Target, the cyanovirin-N domain-containing protein from an unclassified Pseudogymnoascus: MHFTGTALSLLLALPLPLANPCASGEIGIGYTVFTSIGTGPGGPGPTHVDSTIFADNCDTLDNAADRSNFCTASWSDGYGASCYENDALSVLVPGQLYFPCYKPSGNGLCGNFLFGHAQVFFCCQKLG
Starting binder, a nanobody, with both chains numbered sequentially: QVQLVESGGGSVQAGGSLRLSCAASGSISSFFLLAWFRQAPGKGREGVAVIVGKTLYADAVKGRFTISQDNAKNTLYLQMNSLKPEDTAMYYCAASTRNPSDSRLSLRNLMQYWGQGTQVTVSS

This is the structural model for those sequences.
Amino acid sequence: MHFTGTALSLLLALPLPLANPCASGEIGIGYTVFTSIGTGPGGPGPTHVDSTIFADNCDTLDNAADRSNFCTASWSDGYGASCYENDALSVLVPGQLYFPCYKPSGNGLCGNFLFGHAQVFFCCQKLG
Amino acid sequence: QVQLVESGGGSVQAGGSLRLSCAASGSISSFFLLAWFRQAPGKGREGVAVIVGKTLYADAVKGRFTISQDNAKNTLYLQMNSLKPEDTAMYYCAASTRNPSDSRLSLRNLMQYWGQGTQVTVSS
Repeated sequence: MHFTGTALSLLLALPLPLANPCASGEIGIGYTVFTSIGTGPGGPGPTHVDSTIFADNCDTLDNAADRSNFCTASWSDGYGASCYENDALSVLVPGQLYFPCYKPSGNGLCGNFLFGHAQVFFCCQKLG
Repeated sequence: QVQLVESGGGSVQAGGSLRLSCAASGSISSFFLLAWFRQAPGKGREGVAVIVGKTLYADAVKGRFTISQDNAKNTLYLQMNSLKPEDTAMYYCAASTRNPSDSRLSLRNLMQYWGQGTQVTVSS
């Protein structure tokens, strides 16, 4: 008895790769959400939100501590963001402007770690 | 239907200046995006300057090129200073009403209207 039909798919059994929210060569902008682990009485500290500029591999390029709005965040020298009606319009990294920005099609997750996660809200393309 | 017509191209020596114009048959103030693109031989068409509430420039032309508009004349301009041989290309004006945030489109693919282009040649 020859079985030459469709191979049984094992793709459901394989771990799904975590897809980066932005395409290769793009820059992400969004937030890092973190709950500090408390070292004193009362357990973990409060949750905080930093505005974050991400590389296309989810590495952090710049971080604005305790800023929950990347449109008004204070970035390091050479970094910046401009917005239109609260949407990211462009992102600056040292020596390179990125425009246009668009919302990623997925959930924007750039990592999930103990007591936190990073999430991209916009991906920005290199101008030119 | 909006028509865009470029003018002002030509030949110039390196270090020289040119001003490109793009006349529109309709109101340019109704567009969200106004841009100049260029295409060198054997290369893709790439954005060099954009108006989107503010002016944005590609790194290769920043500080040398200035985009502007005159809404009364329905005209978009590109002032090009300190020209280099690598600026040699066909230059196109383009316009769009699309907001880029809703889908992943390149700046080129966001454009709805294109001119026919004007040639700029910079000799060394």

Every complex described here is a computer model, and each verdict on binding is read from those models, not from a laboratory measurement.

### L107Y in CDR3

If we introduced L107Y into the starting design, swapping a leucine in the binder's CDR3 for a tyrosine, should we expect the binder to improve?

Result: No, expect a decline. The prediction is plainly worse, so the starting design remains the current lead.

In the lead, the binder's L107 rests against the target's F99. Y107 keeps that contact and adds one with the target's L127, while L56 in CDR2 loses its hold on the target's L97. The extra contact does not bring a better prediction. One likely reason is that the bulkier, more polar tyrosine sits less comfortably in a greasy spot that leucine already suits.

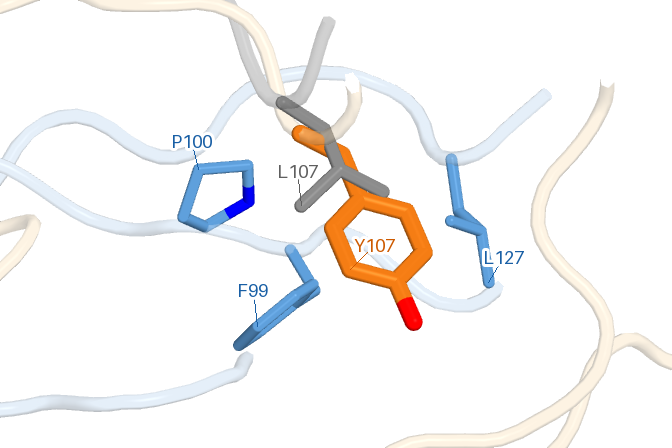
L107Y, with the old side chain in gray, the new one in orange and the target's F99, P100 and L127 in blue. Dashes in these pictures mark polar contacts in a single prediction; the text counts only contacts that most of the models share.

### L105S in CDR3

Does L105S, which trades a greasy CDR3 side chain for a small polar one, sacrifice binding strength?

Result: No, predicted strength is preserved. The design comes out about level with the current lead, which stays as it is.

What residue 105 gives the interface is a hydrogen bond from its own backbone to the target's Q125. S105 makes the same bond. Since the backbone is common to both residues, the side chain probably matters little here, and losing leucine's bulk costs nothing noticeable in the model.

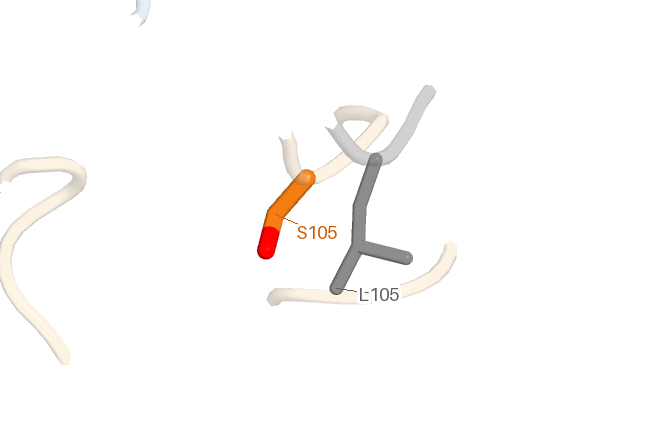
L105S, where no target residue lies close enough to be drawn.

### V50A/S101D in CDR2 and CDR3

How would V50A/S101D change the binder's engagement with the target? The first mutation trims a CDR2 valine to alanine; the second gives a CDR3 serine a negative charge.

Result: It is predicted to weaken engagement, and by a large margin. The current lead is unchanged.

In the lead, the binder's V50 packs against the target's F99, and S101 hydrogen-bonds to the target's D87. The model of the double mutant is too uncertain to show what replaces those contacts. A plausible reason for the drop is charge: D101 would face the acidic D87, and like charges repel. Alanine also offers F99 less surface. The two mutations arrive together, so the loss can't be assigned to either.

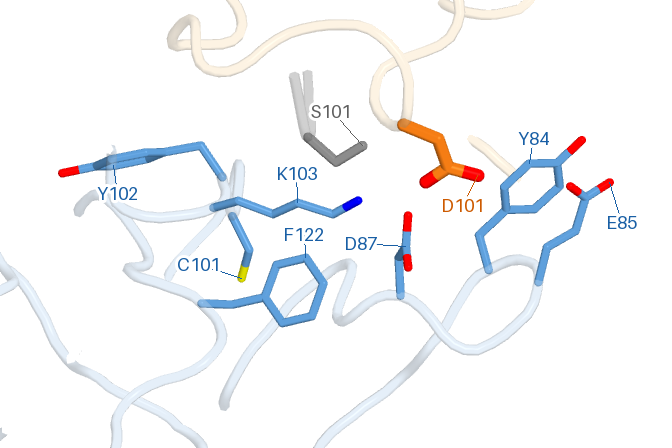
S101D laid onto the earlier design's pose, near the target's Y84, E85, D87, C101, Y102, K103 and F122.

### V50L/L110I in CDR2 and CDR3

Is V50L/L110I deleterious to binding of the target? Both mutations exchange one greasy side chain for another, V50 becoming larger and L110 changing shape.

Result: Yes, deleterious by prediction, and strongly so. The current lead holds its place.

Before the change, the binder's V50 touches the target's F99, and the binder's L110 touches the target's P100. Afterwards, the modelled placement can't be trusted, so the new contacts are unknown. Greasiness is retained at both positions, which suggests that size and shape matter as well. Which of the two mutations does the damage remains open.

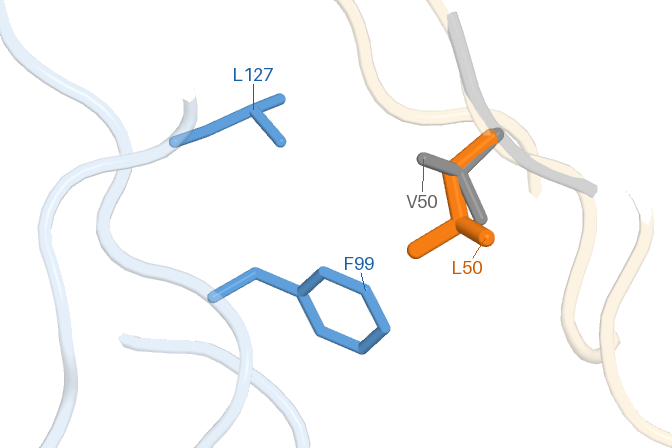
V50L laid onto the earlier design's pose, near the target's F99 and L127.

### S101R/L110H in CDR3

Is the S101R/L110H variant predicted to strengthen or weaken binding to the target? One mutation places a long, positively charged side chain at 101, and the other replaces a greasy leucine with histidine at 110.

Result: Predicted to strengthen it, by a clear step. This design becomes the current lead.

S101 had only a hydrogen bond to the target's D87. R101 forms salt bridges with the target's E85 and D87, packs on D87, and shares a backbone-to-backbone hydrogen bond with K103. H110, by contrast, gives up L110's packing on the target's P100 and finds no steady partner. Elsewhere, the binder's A58 now meets the target's L127. Opposite charges attract, so arginine probably suits this acidic patch, though the pair was only judged together.

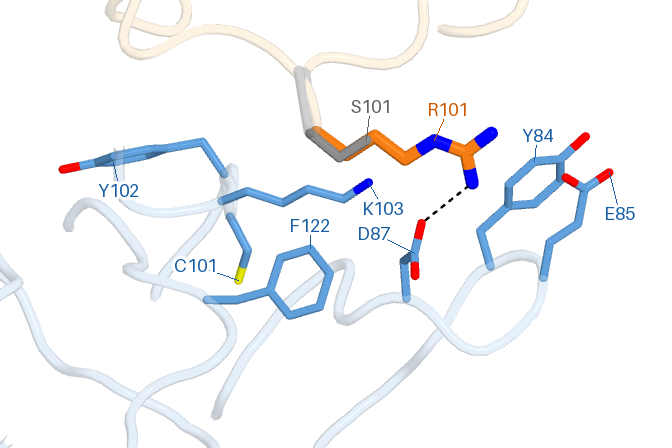
S101R, near the target's Y84, E85, D87, C101, Y102, K103 and F122.

### K54I in CDR2

True or false: compared with the current lead, K54I changes binding to the target very little? Here a charged CDR2 lysine gives way to a greasy isoleucine.

Result: False; predicted binding improves clearly. K54I is carried forward in the new current lead.

K54 hydrogen-bonds to the target's S82 and packs against it. I54 gives up both and packs on the target's L89 instead. The likely gain is a match of greasy with greasy, which here seems to be worth more than a polar contact with a serine. As the only mutation in this design, K54I accounts for the change by itself.

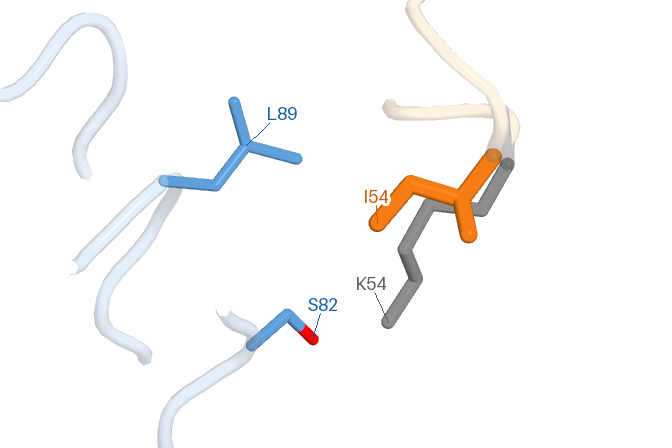
K54I, near the target's S82 and L89.

### N109D in CDR3

If we introduced N109D, turning a neutral CDR3 side chain into a negatively charged one of similar size, should we expect the binder to improve?

Result: No, expect no meaningful change. The current lead stays.

Neither N109 nor D109 holds a steady contact with the target, so the new charge has no obvious partner to help or offend. The model does lose the packing of the binder's D59 on the target's Q96, but the overall prediction barely registers it.

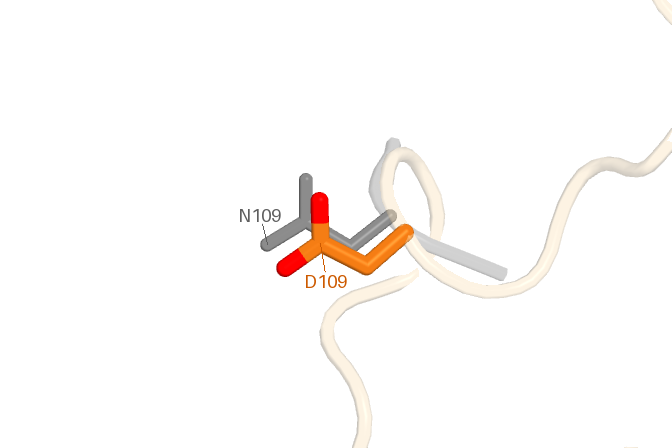
N109D, where no target residue lies close enough to be drawn.

### D102W in CDR3

Does D102W sacrifice binding strength? It replaces a small acidic residue, next door to R101, with the largest aromatic one.

Result: Yes, predicted strength is sacrificed, to a plain degree. The current lead is kept.

D102 has only a glancing contact with the target's K103, and W102 does no better despite its size. Meanwhile the binder's A58 loses its contact with the target's L127. The mutation also removes a negative charge near the positively charged K103, which may contribute, but these contacts don't fully explain the decline.

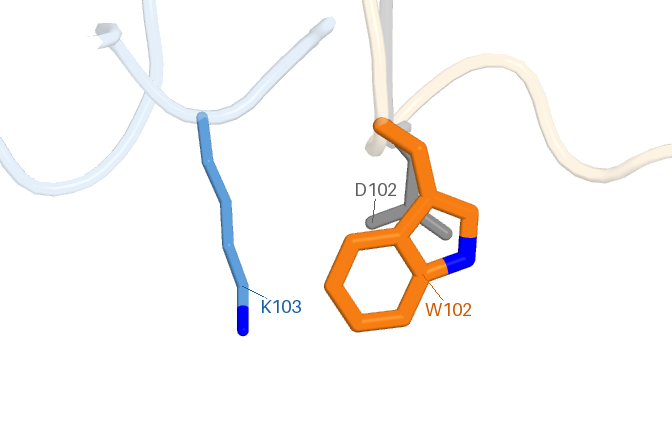
D102W, near the target's K103.

### F32Y/I54G/R101G across the three CDRs

How would F32Y/I54G/R101G change the binder's engagement with the target? F32 in CDR1 gains a hydroxyl group, while I54 in CDR2 and R101 in CDR3 are both cut back to glycine.

Result: It is predicted to weaken engagement severely. The current lead is untouched.

In the lead, the binder's F32 packs on the target's Y84, I54 packs on L89, and R101 packs on D87, bonds to it through a salt bridge, and pairs with K103 backbone to backbone. The variant's pose is unreliable, so its own contacts can't be described. Glycine has no side chain to pack or carry charge, which probably explains part of the loss. The share owed to each mutation is unknown.

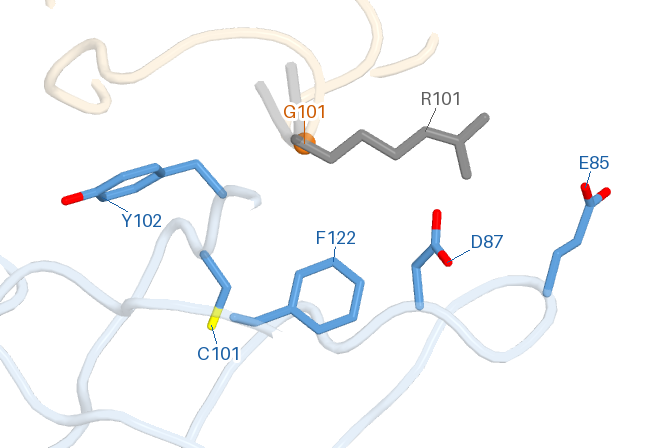
R101G, near the target's E85, D87, C101, Y102 and F122.

### L33M/V52T/I54V in CDR1 and CDR2

Is L33M/V52T/I54V deleterious to binding of the target? The set brings in a flexible methionine, a more polar threonine and a slightly shorter valine.

Result: Yes, deleterious by prediction, to a plain degree. The current lead remains.

Two positions look much the same: M33 still packs on the target's F99, as L33 did, and T52 still reaches both L89 and F99, as V52 did. The visible difference is at 54, where I54 packs on L89 and V54 hardly meets it. The shorter side chain may simply offer too little surface, although the three mutations were not separated.

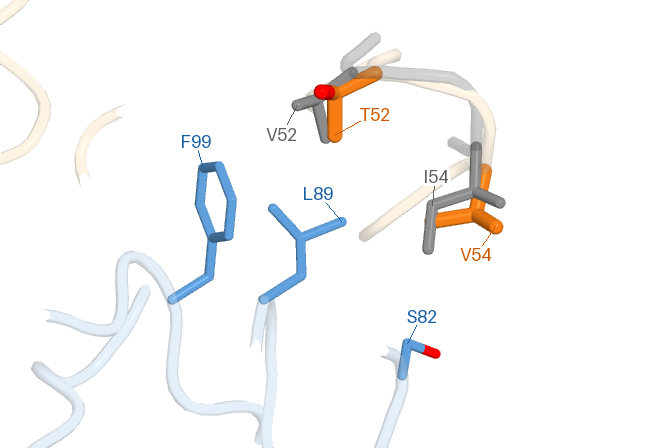
V52T and I54V, near the target's S82, L89 and F99.

### L107V in CDR3

Is the L107V variant predicted to strengthen or weaken binding to the target? The side chain stays greasy but becomes smaller.

Result: Predicted to weaken it, by a large margin. The current lead does not change.

In the lead, the binder's L107 packs on the target's F99 and P100. With valine, the model no longer settles on a dependable pose, so there are no new contacts to compare. This mutation stands alone, so the predicted loss is its own. Valine probably fills the space beside F99 and P100 less well than leucine.

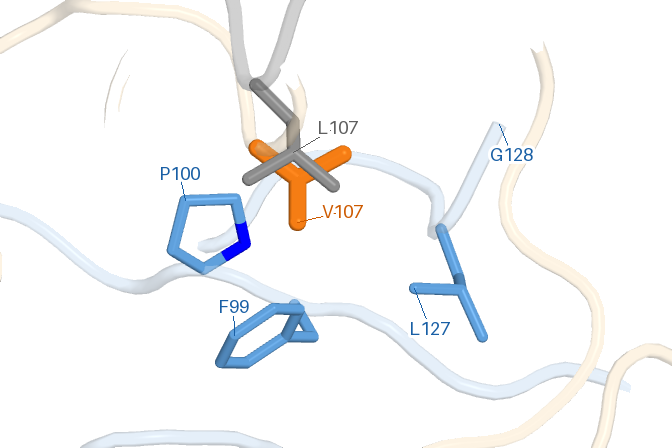
L107V, near the target's F99, P100, L127 and G128.

### F32M in CDR1

True or false: compared with the current lead, F32M changes binding to the target very little? Methionine is greasy like phenylalanine, but flexible and not aromatic.

Result: False; predicted binding deteriorates sharply. The current lead keeps F32.

The binder's F32 packs on the target's Y84, one aromatic ring against another residue that carries one. For M32, the modelling gives no trustworthy placement. Because nothing else was altered, the loss belongs to this mutation, and the missing aromatic ring is a reasonable suspect.

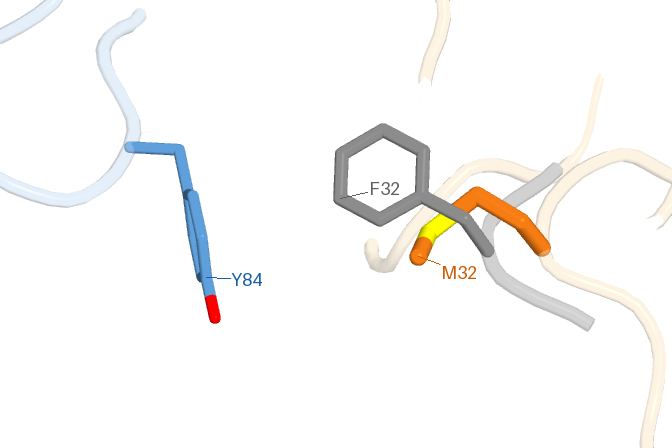
F32M, near the target's Y84.

### L33I/H110L/Q112E in CDR1 and CDR3

If we introduced L33I/H110L/Q112E, should we expect the binder to improve? L33 changes shape, position 110 returns to the leucine of the starting design, and Q112 gains a negative charge.

Result: Yes, improvement expected, and a clear one. All three mutations enter the new current lead.

H110 had no steady contact, whereas L110 packs on the target's P100 again. I33 only brushes the target's F99, where L33 packed on it, and the binder's L107 lets go of P100. Residue 112 has no steady contact before or after. The regained greasy contact at 110 is the most visible candidate for the benefit, but the three mutations were not tested apart.

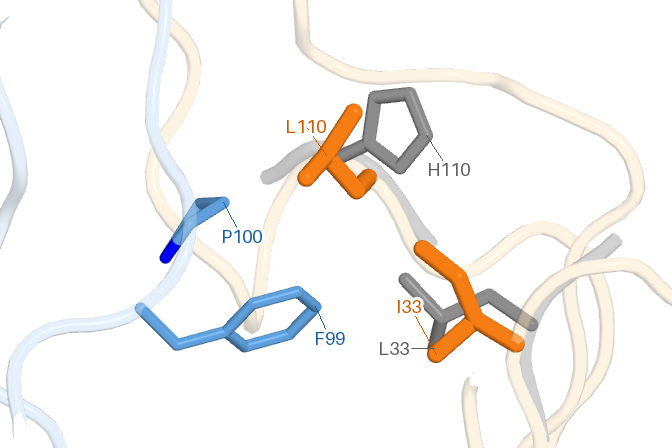
L33I and H110L, near the target's F99 and P100.

### N109D in the current lead

Does N109D sacrifice binding strength when it is placed in this newer background?

Result: No, predicted strength is preserved. The design matches the current lead closely, and the lead stands.

Residue 109 again lacks a steady contact with the target, whether asparagine or aspartate. The binder's F32 picks up packing on the target's L89, yet the prediction hardly moves. A side chain without a partner probably has little influence here.

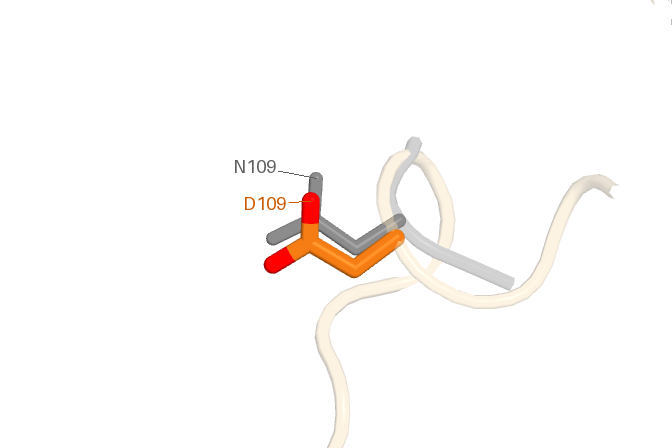
N109D in the newer lead, where no target residue lies close enough to be drawn.

### N99D/R101S/L110Y in CDR3

How would N99D/R101S/L110Y change the binder's engagement with the target? It adds a negative charge at 99, removes the positive one at 101, and puts a bulky aromatic at 110.

Result: It is predicted to weaken engagement drastically. The current lead is retained.

In the lead, the binder's N99 just grazes the target's Y84, R101 holds D87 by charge and packing and K103 through the backbone, and L110 packs on the target's P100. The variant's modelled pose is too unsure to read. Losing arginine's charge beside D87 is a likely contributor, but the three mutations share the blame.

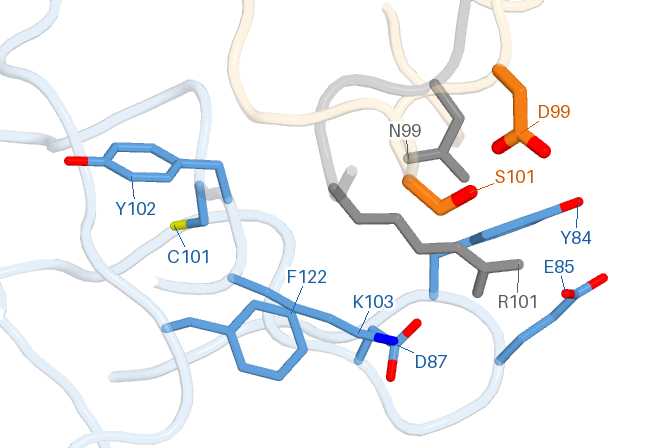
R101S and N99D laid onto the earlier design's pose, near the target's Y84, E85, D87, C101, Y102, K103 and F122.

### The final design and what this target wants

The best design overall is the lead that came from L33I/H110L/Q112E. It differs from the starting binder by L33I, K54I, S101R and Q112E, and is predicted to bind far better: QVQLVESGGGSVQAGGSLRLSCAASGSISSFFILAWFRQAPGKGREGVAVIVGITLYADAVKGRFTISQDNAKNTLYLQMNSLKPEDTAMYYCAASTRNPRDSRLSLRNLMEYWGQGTQVTVSS

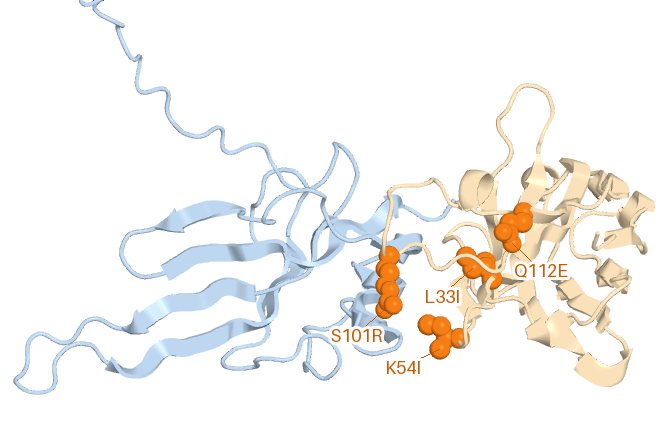
The whole final complex, with the target in pale blue, the binder in pale orange and the side chains that differ from the start as orange spheres.

The predictions favor a binder that is greasy in the middle and positively charged where the target is acidic. Around the target's L89, F99 and P100, they favor well-fitted greasy side chains. L107 is the clearest case, since both a larger tyrosine and a smaller valine do worse on their own. I54 beats lysine on its own, and the designs with valine or glycine there also decline, though in company. V50 looks similarly sensitive to size, but was only changed alongside other residues. L110 is favored with less certainty, because histidine appeared in one improved design and leucine's return came in another.

Facing the target's Y84, the predictions favor phenylalanine at 32; methionine alone is costly, and tyrosine was only seen within a losing set. Near D87, they favor arginine at 101. Aspartate, glycine and serine there all appear in much weaker designs, always with other mutations. The binder's R104, which forms a salt bridge with the target's E26 and contacts Y102, was never varied, so keeping it is a sensible precaution, not a tested rule.

Positions 105 and 109 tolerate the changes tried, which makes them poor places to look for large gains. Bulk alone is no remedy, as D102W shows. What to avoid, then, is negative charge beside D87, trimmed side chains in the greasy center, and added size without a matching contact.